Engineer: The site on this Vibrio helicase is largely hydrophobic helix surface, interspersed with charges and loops. A binder has to cover the greasy parts without stranding polar groups away from water.

The target, possibly a single domain, is: MGLELADKQFLRSVADLVVNNPELAKQFFNSPKIDGMNIFDPLLPLIEFLKAADEPIPMEELIELIKKISDSEIKEIFITALNMSQKDA

The starting 82-residue minibinder is: MSKENKELIKFIRKFLMENPDLVEEEAEKRLSKFIKEYKKEKENSKDGKYISRELAAKMLDVIALYMLNKYIKYLKEEEEKQ

Folding the sequences together gives this model.
């Protein structure tokens, strides 16, 4: 009850700032490394694509960038989410 | 990076490692919300080959939270190897 609600609000604020602010996101994301490799490096092309892309944004290009994410669990979550409505037929 | 920024990042890491469910809960909450909003947008679309910038940005937020969650779990596993 005490800190856990305030902690969740703090976490949400930090996450929103990092994800929605490219310069701060770049600084923050350069810190989390596994074996010298930044784990968020695959996210950077997605960020740059979405900033440069014209609306409407083509799903095929977005999916191809998601497929480059090395973590298979994360990749499957979002490829499945994006394909669900198209597979209803 | 400045010494102050390094200390802030260390504090955030320690906070997240002591509260590992916070990132996972937020990621799952935002994923569910994204899926509902995306399905609604596709129902209003003619062919479903496109996504609005707003929804694509929300998906990116969720991807980042899942990546952060994996990093926190990695840090906890590395501590356990000591």
């Amino acid at each position: 009850m005490g800190l856990e609600l305030a902690d969740k609000q703090f976490l949400r604020s930090v996450a929103d700032l990092v994800v929605n602010n490219p310069e701060l996101a770049k600084q923050f994301f350069n810190s989390p490394k596994i074996d010298g490799m930044n784990i968020f490096d695959p996210l950077l092309p997605l960020i740059e694509f979405l900033k440069a892309a014209d609306e409407p944004i083509p799903m095929e290009e977005l999916i191809e960038l998601i497929k480059k994410i090395s973590d298979s669990e994360i990749k499957e979550i979002f490829i499945t989410a994006l394909n669900m409505s198209q597979k209803d037929a | 990076m400045s010494k102050e920024n390094k200390e802030l990042i260390k504090f955030i890491r320690k906070f997240l490692m002591e509260n590992p469910d916070l990132v996972e809960e937020e990621a799952e909450k935002r994923l569910s919300k994204f899926i509902k909003e995306y399905k609604k947008e596709k129902e209003n679309s003619k062919d479903g080959k496109y996504i609005s910038r707003e929804l694509a940005a929300k998906m990116l937020d969720v991807i980042a939270l899942y990546m952060l969650n994996k990093y926190i779990k990695y840090l906890k596993e590395e501590e356990e190897k000591q």

Analyst: Every structure here is computed, and each effect reflects a model's assessment of the interface, not a measurement.

Engineer: Take the binder mutations Ile51→Tyr/Arg53→Glu/Leu60→Trp/Leu68→Met. Ile51 pairs backbones with target Ile57, and Arg53 hydrogen-bonds to the target backbone at Leu50 and Ala53. Leu60 rests on target Leu46, Ile47 and Leu50, and Leu68 on Phe28 and Phe40.

Analyst: This variant is predicted to bind far more weakly, so the starting design remains the baseline. No reliable binding arrangement emerges. Tryptophan may be too bulky, and glutamate cannot donate arginine's hydrogen bonds, but neither is isolated.

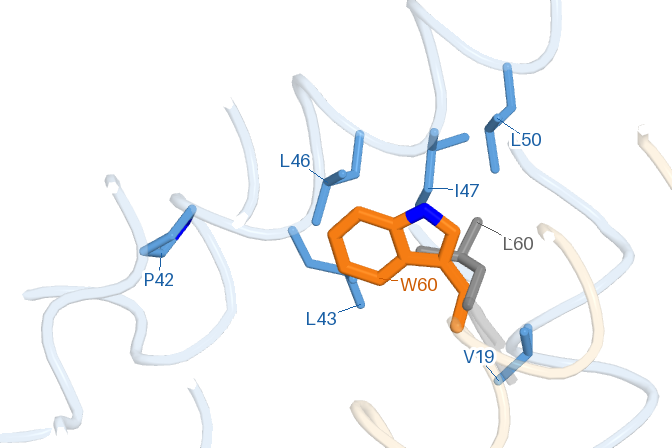
Leu60→Trp is overlaid on the earlier pose near target Leu46, Ile47 and Leu50, with the old side chain gray, the new one orange and target residues blue. The close-ups each come from a single predicted structure, whose polar contacts are dashed; the text counts only contacts that most of the models share.

Engineer: What about Arg13→His/Asp61→Phe? Arg13, in helix 1, has no steady partner. Asp61, in helix 3, touches target Val19 near the like-charged Asp16.

Analyst: Predicted binding is about the same, and the baseline stays. His13 hydrogen-bonds to target Ser31, while Phe61 finds no lasting contact. Salt bridges to target Arg12 and Asp16 disappear, perhaps offsetting any gain.

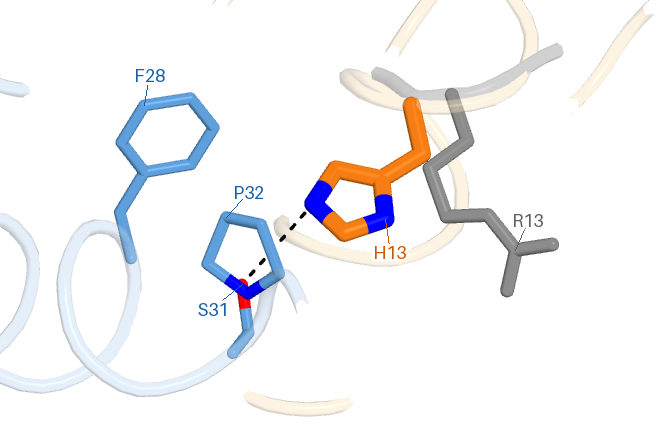
Arg13→His is shown with target Phe28, Ser31 and Pro32.

Engineer: And Glu25→Asp/Glu26→Gln in helix 2? Glu25 has no steady contact, and Glu26 forms a salt bridge with target Arg12.

Analyst: It performs comparably in silico and is not kept. Asp25 stays unengaged and Gln26 lies against target Leu11, suggesting that the bridge is dispensable here.

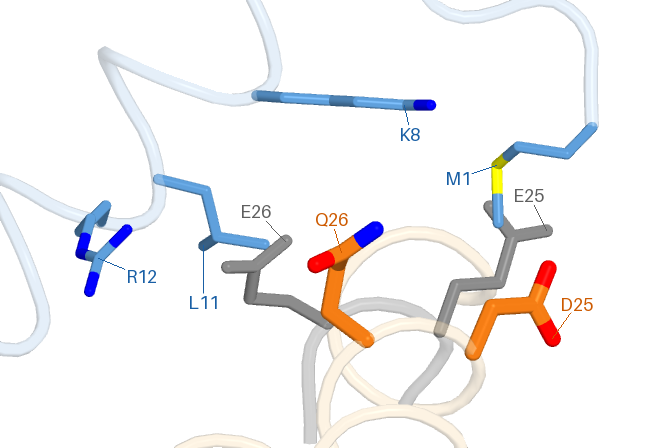
Glu25→Asp/Glu26→Gln appears with target Lys8, Leu11 and Arg12.

Engineer: Consider Arg13→His/Arg30→Ala/Tyr38→Leu/Gly48→Pro. Arg13 is unpartnered, and Arg30 pairs with target Asp16. Tyr38, in helix 2, contacts target Met59 and Leu82, while the loop's Gly48 grazes target Met59 and Gln86.

Analyst: This is predicted to improve binding and becomes the baseline. Leu38 sits against target Leu82 and Ser85, and the other new residues make only glancing contact. Leucine may fit that helical surface better, and proline may stiffen the loop, but the credit cannot be divided.

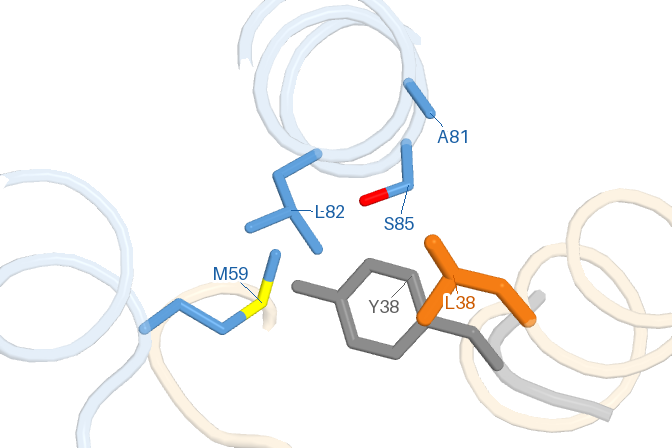
Tyr38→Leu is shown with target Met59, Leu82 and Ser85.

Engineer: How does Arg53→Lys/Tyr74→Ala fare? In helix 3, Arg53 bonds to the backbone of target Leu50 and Ala53, and Tyr74 brushes target Pro32.

Analyst: Predicted binding is essentially unchanged, so the baseline holds. Lys53 keeps those hydrogen bonds, probably because it too is a long, positive donor. Ala74 only skims target Ile34.

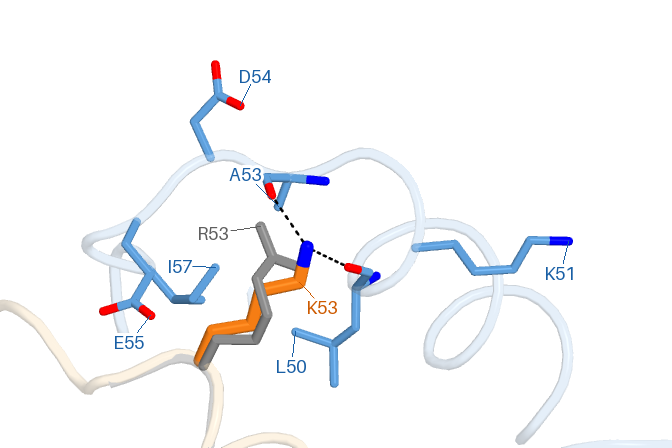
Arg53→Lys is drawn beside target Leu50, Ala53 and Glu55.

Engineer: What of Leu38→Tyr/Tyr71→Lys? Leu38 touches target Leu82 and Ser85, and Tyr71, in helix 3, lies on target Phe29 and Ser31.

Analyst: It is a poorer predicted binder and is dropped. Tyr38 regains target Met59, and Lys71 shifts to target Ile39. The result fits a preference for leucine at binder position 38, though the lysine could contribute.

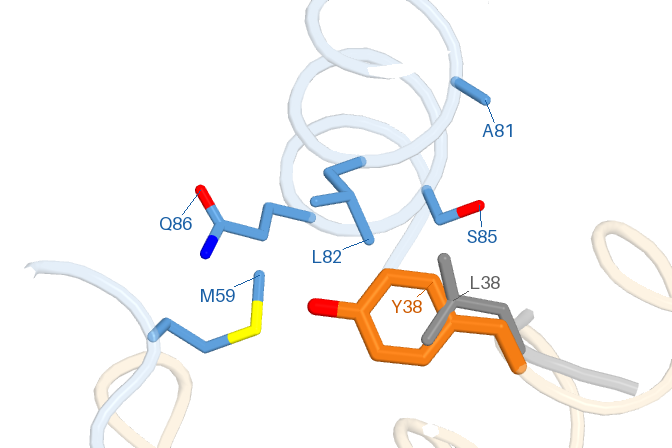
Leu38→Tyr appears with target Met59, Leu82 and Ser85.

Engineer: Take Leu16→His/Leu38→Val/Lys49→Gln/Met59→Ser. Leu16 touches target Phe29, Leu38 meets Leu82 and Ser85, and Lys49 pairs backbones with target Met59. The binder's own Met59 nestles among target Leu62, Ile66, Phe78 and Leu82.

Analyst: The variant underperforms in silico and is set aside. His16 meets target Leu11 and Gln49 preserves the backbone bond, but Val38 and Ser59 hardly reach the target. Shortening these hydrophobic side chains plausibly leaves gaps.

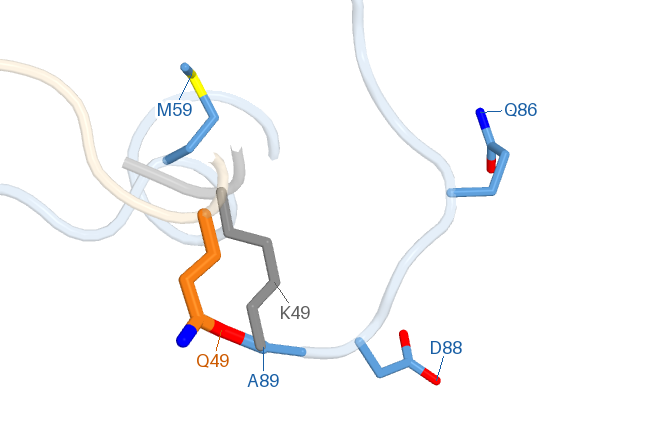
Lys49→Gln is shown near target Met59, Gln86 and Ala89.

Engineer: And Lys70→Arg/Tyr74→Gln? Lys70, in helix 3, forms salt bridges with target Asp71 and Glu73, while Tyr74 grazes Pro32.

Analyst: Predicted binding stays level, leaving the baseline in place. Arg70 bridges only to target Asp71, and Gln74 has no steady partner. Retaining a positive charge there may be enough.

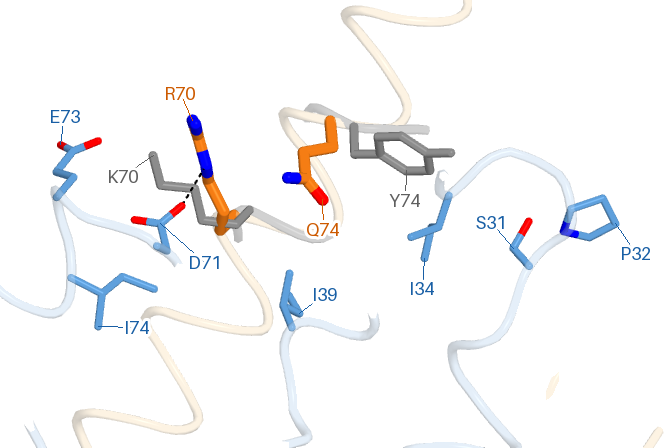
Lys70→Arg/Tyr74→Gln is drawn with target Pro32, Asp71 and Glu73.

Engineer: What about Lys42→Gln/Arg53→Lys? Lys42, in helix 2, touches target Ser85, and Arg53 holds the target backbone at Leu50 and Ala53.

Analyst: It is a similar predicted binder and is not adopted. Lys53 again preserves the hydrogen bonds. Gln42 nearly loses target Ser85, suggesting that this contact matters little.

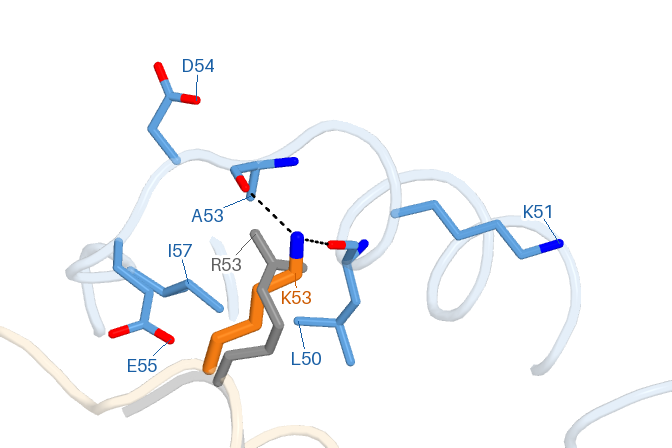
Arg53→Lys appears beside target Leu50, Ala53 and Ile57.

Engineer: Consider Ala64→Val/Tyr71→Lys in helix 3. Ala64 faces target Ala15 and Val18, and Tyr71 rests on Phe29 and Ser31.

Analyst: This variant is predicted to bind more tightly and becomes the baseline. Val64 keeps the same partners, perhaps filling the space better. Lys71 hydrogen-bonds to the backbone of target Phe28 and Ser31 and lies along Phe28, Phe29 and Ile34. The same lysine lacks those bonds in the poorer variant with Leu38→Tyr, so any benefit from it seems to depend on context.

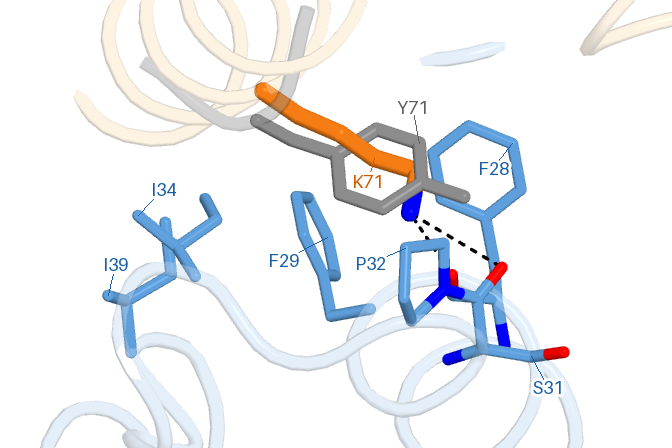
Tyr71→Lys is shown with target Phe28, Phe29, Ser31 and Ile34.

Engineer: How does Ile35→Lys/Ala56→Ile fare? Ile35, in helix 2, contacts target Ala81, and Ala56, in helix 3, contacts target Leu50.

Analyst: It is predicted to impair binding, so the baseline stays. Both contacts persist, and Ile56 also reaches target Ile57. The contacts alone do not explain the decline, though crowding or a charge on nonpolar surface might.

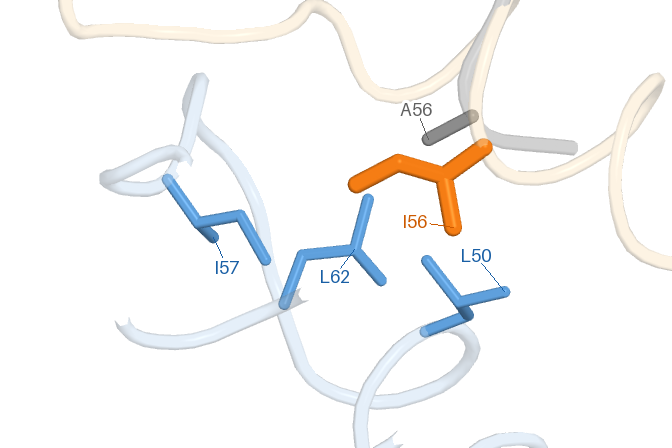
Ala56→Ile is drawn with target Leu50, Ile57 and Leu62.

Engineer: Take Leu22→Phe/Leu31→Phe/Tyr66→Phe/Tyr74→Ala. Leu22 touches target Leu3, Asp7 and Leu11. Leu31 and Tyr66 share target Ile77 and Phe78, and Tyr74 now lies on target Ile34 and Asp35.

Analyst: It is predicted to bind more weakly and is not kept. The phenylalanines retain most partners, but Ala74 loses contact, and binder Ile35 and Leu38 come off target Ala81 and Leu82. Larger rings may displace helix 2.

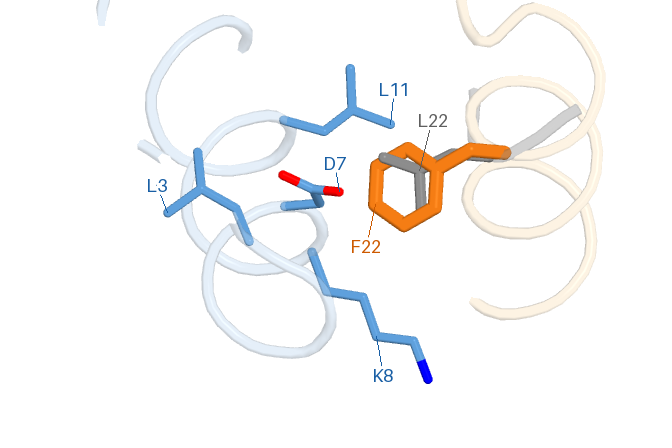
Leu22→Phe appears with target Leu3, Asp7, Lys8 and Leu11.

Engineer: What of Leu16→Gln/Leu22→Lys/Arg53→Ile/Lys71→Asn? Leu16 now touches target Phe28, and Leu22 covers Leu3, Asp7 and Leu11. Arg53 and Lys71 both bond to target backbone.

Analyst: It underperforms the baseline in silico and is discarded. Lys22 gains a salt bridge to target Asp7 but leaves the leucines, and Gln16 makes only faint contact. Ile53 and Asn71 lack the backbone bonds. These losses probably outweigh the new charge pair.

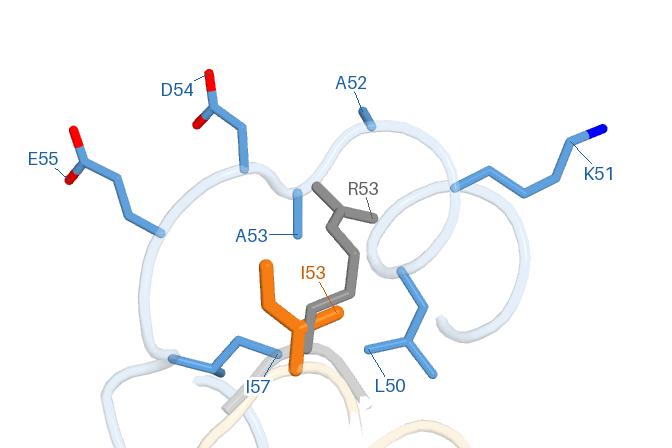
Arg53→Ile is shown near target Ala53, Asp54, Glu55 and Ile57.

Engineer: And Phe11→Leu/Phe15→Leu/Leu16→Gln/Val62→Arg? In helix 1, both phenylalanines meet target Phe10, and Leu16 meets Phe28. Val62, in helix 3, touches target Phe78.

Analyst: This is a far poorer predicted binder, and the baseline holds. The new leucines still reach target Phe10, Gln16 disengages, and Arg62 lies against target Phe78. Burying a charge in that hydrophobic patch is a plausible cause, although the helix 1 mutations may share the blame.

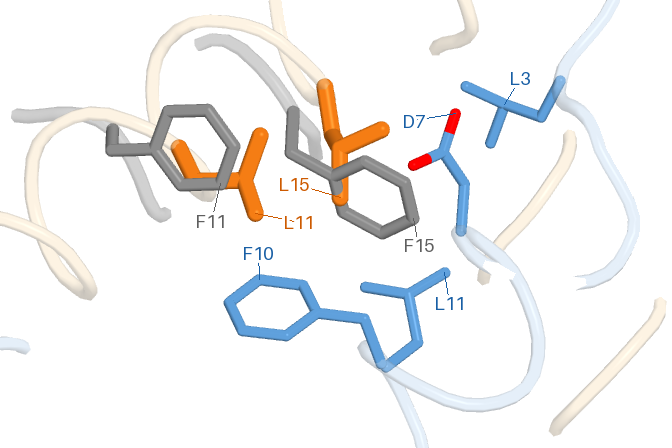
Phe11→Leu/Phe15→Leu is drawn with target Asp7, Phe10 and Leu11.

Engineer: Consider Glu25→Phe/Glu26→Gln. Glu25 remains unpartnered, while Glu26 now touches target Leu11 and forms a salt bridge with Lys8.

Analyst: The pair is predicted to impair binding and is dropped. Phe25 finds no partner, and Gln26 keeps only target Leu11. Glu26→Gln is tolerated alongside Asp25 in the starting design, so either the Lys8 bridge matters more than the earlier one or the phenylalanine is costly.

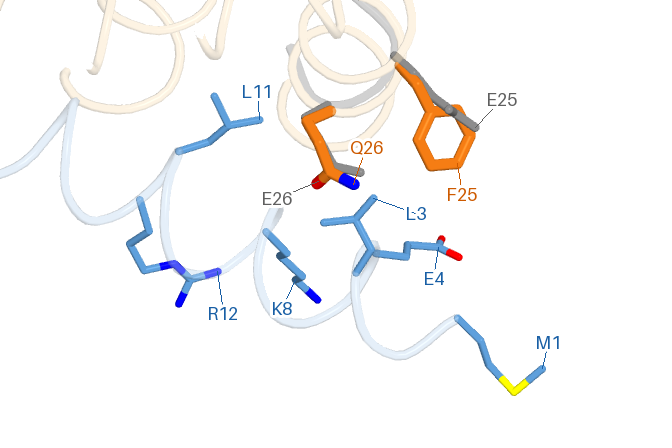
Glu25→Phe/Glu26→Gln appears near target Lys8, Leu11 and Arg12.

Engineer: What about Val64→Leu/Lys70→Ile? Val64 sits on target Ala15 and Val18, and Lys70 pairs with target Asp71 and Glu73.

Analyst: It is predicted to bind more weakly, so the baseline stays. Leu64 trades target Ala15 for Leu43, and Ile70 touches target Asp71 and Ile74 without salt bridges. Lost charge pairing, excess bulk or both could be responsible.

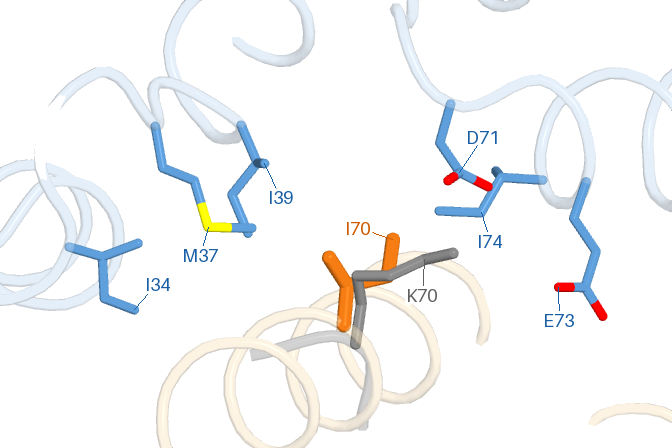
Lys70→Ile is shown with target Asp71, Glu73 and Ile74.

Engineer: Which design is best overall?

Analyst: The one carrying Arg13→His/Arg30→Ala/Tyr38→Leu/Gly48→Pro/Ala64→Val/Tyr71→Lys, a far better predicted binder than the start.

Its sequence is: MSKENKELIKFIHKFLMENPDLVEEEAEKALSKFIKELKKEKENSKDPKYISRELAAKMLDVIVLYMLNKKIKYLKEEEEKQ

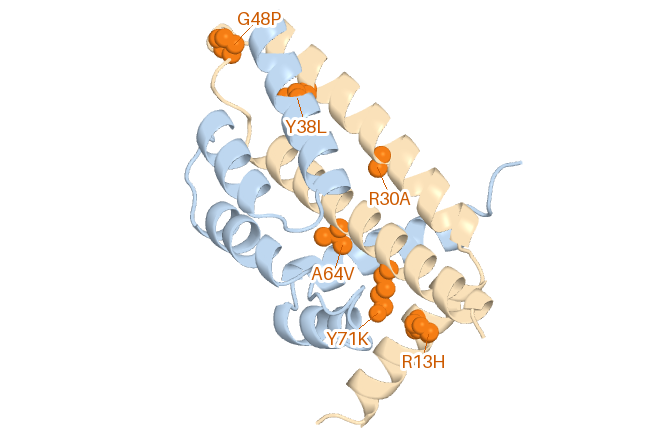
The whole final complex shows the target in pale blue and the binder in pale orange, with side chains that differ from the start as orange spheres.

Engineer: What does this target want from a binder?

Analyst: The predictions favor a closely fitted hydrophobic core, centered on helix 3. Binder Met59, Val62, Ile63 and Tyr66 surround target Phe78, binder Leu60 covers target Leu46, Ile47 and Leu50, and binder Val64 fits against target Ala15 and Val18. On the flanks, binder Leu38 meets target Leu82, while binder Phe11, Phe15 and Leu16 cover target Phe10 and Phe28.

Around that core, they favor long, positive donors at binder positions 53 and 71 for the target backbone, and a positive residue at 70 for target Asp71 and Glu73. Binder loop residues 49 and 51 add backbone pairing, and binder Glu26 pairs with target Lys8.

They disfavor variants that put charged or polar groups at hydrophobic binder positions 16, 35, 59 or 62, add bulk at 22, 31, 56 or 60, go beyond valine at 64, or remove the positive charge at 53 or 70. Because the mutations come in groups, each single-position preference remains an inference.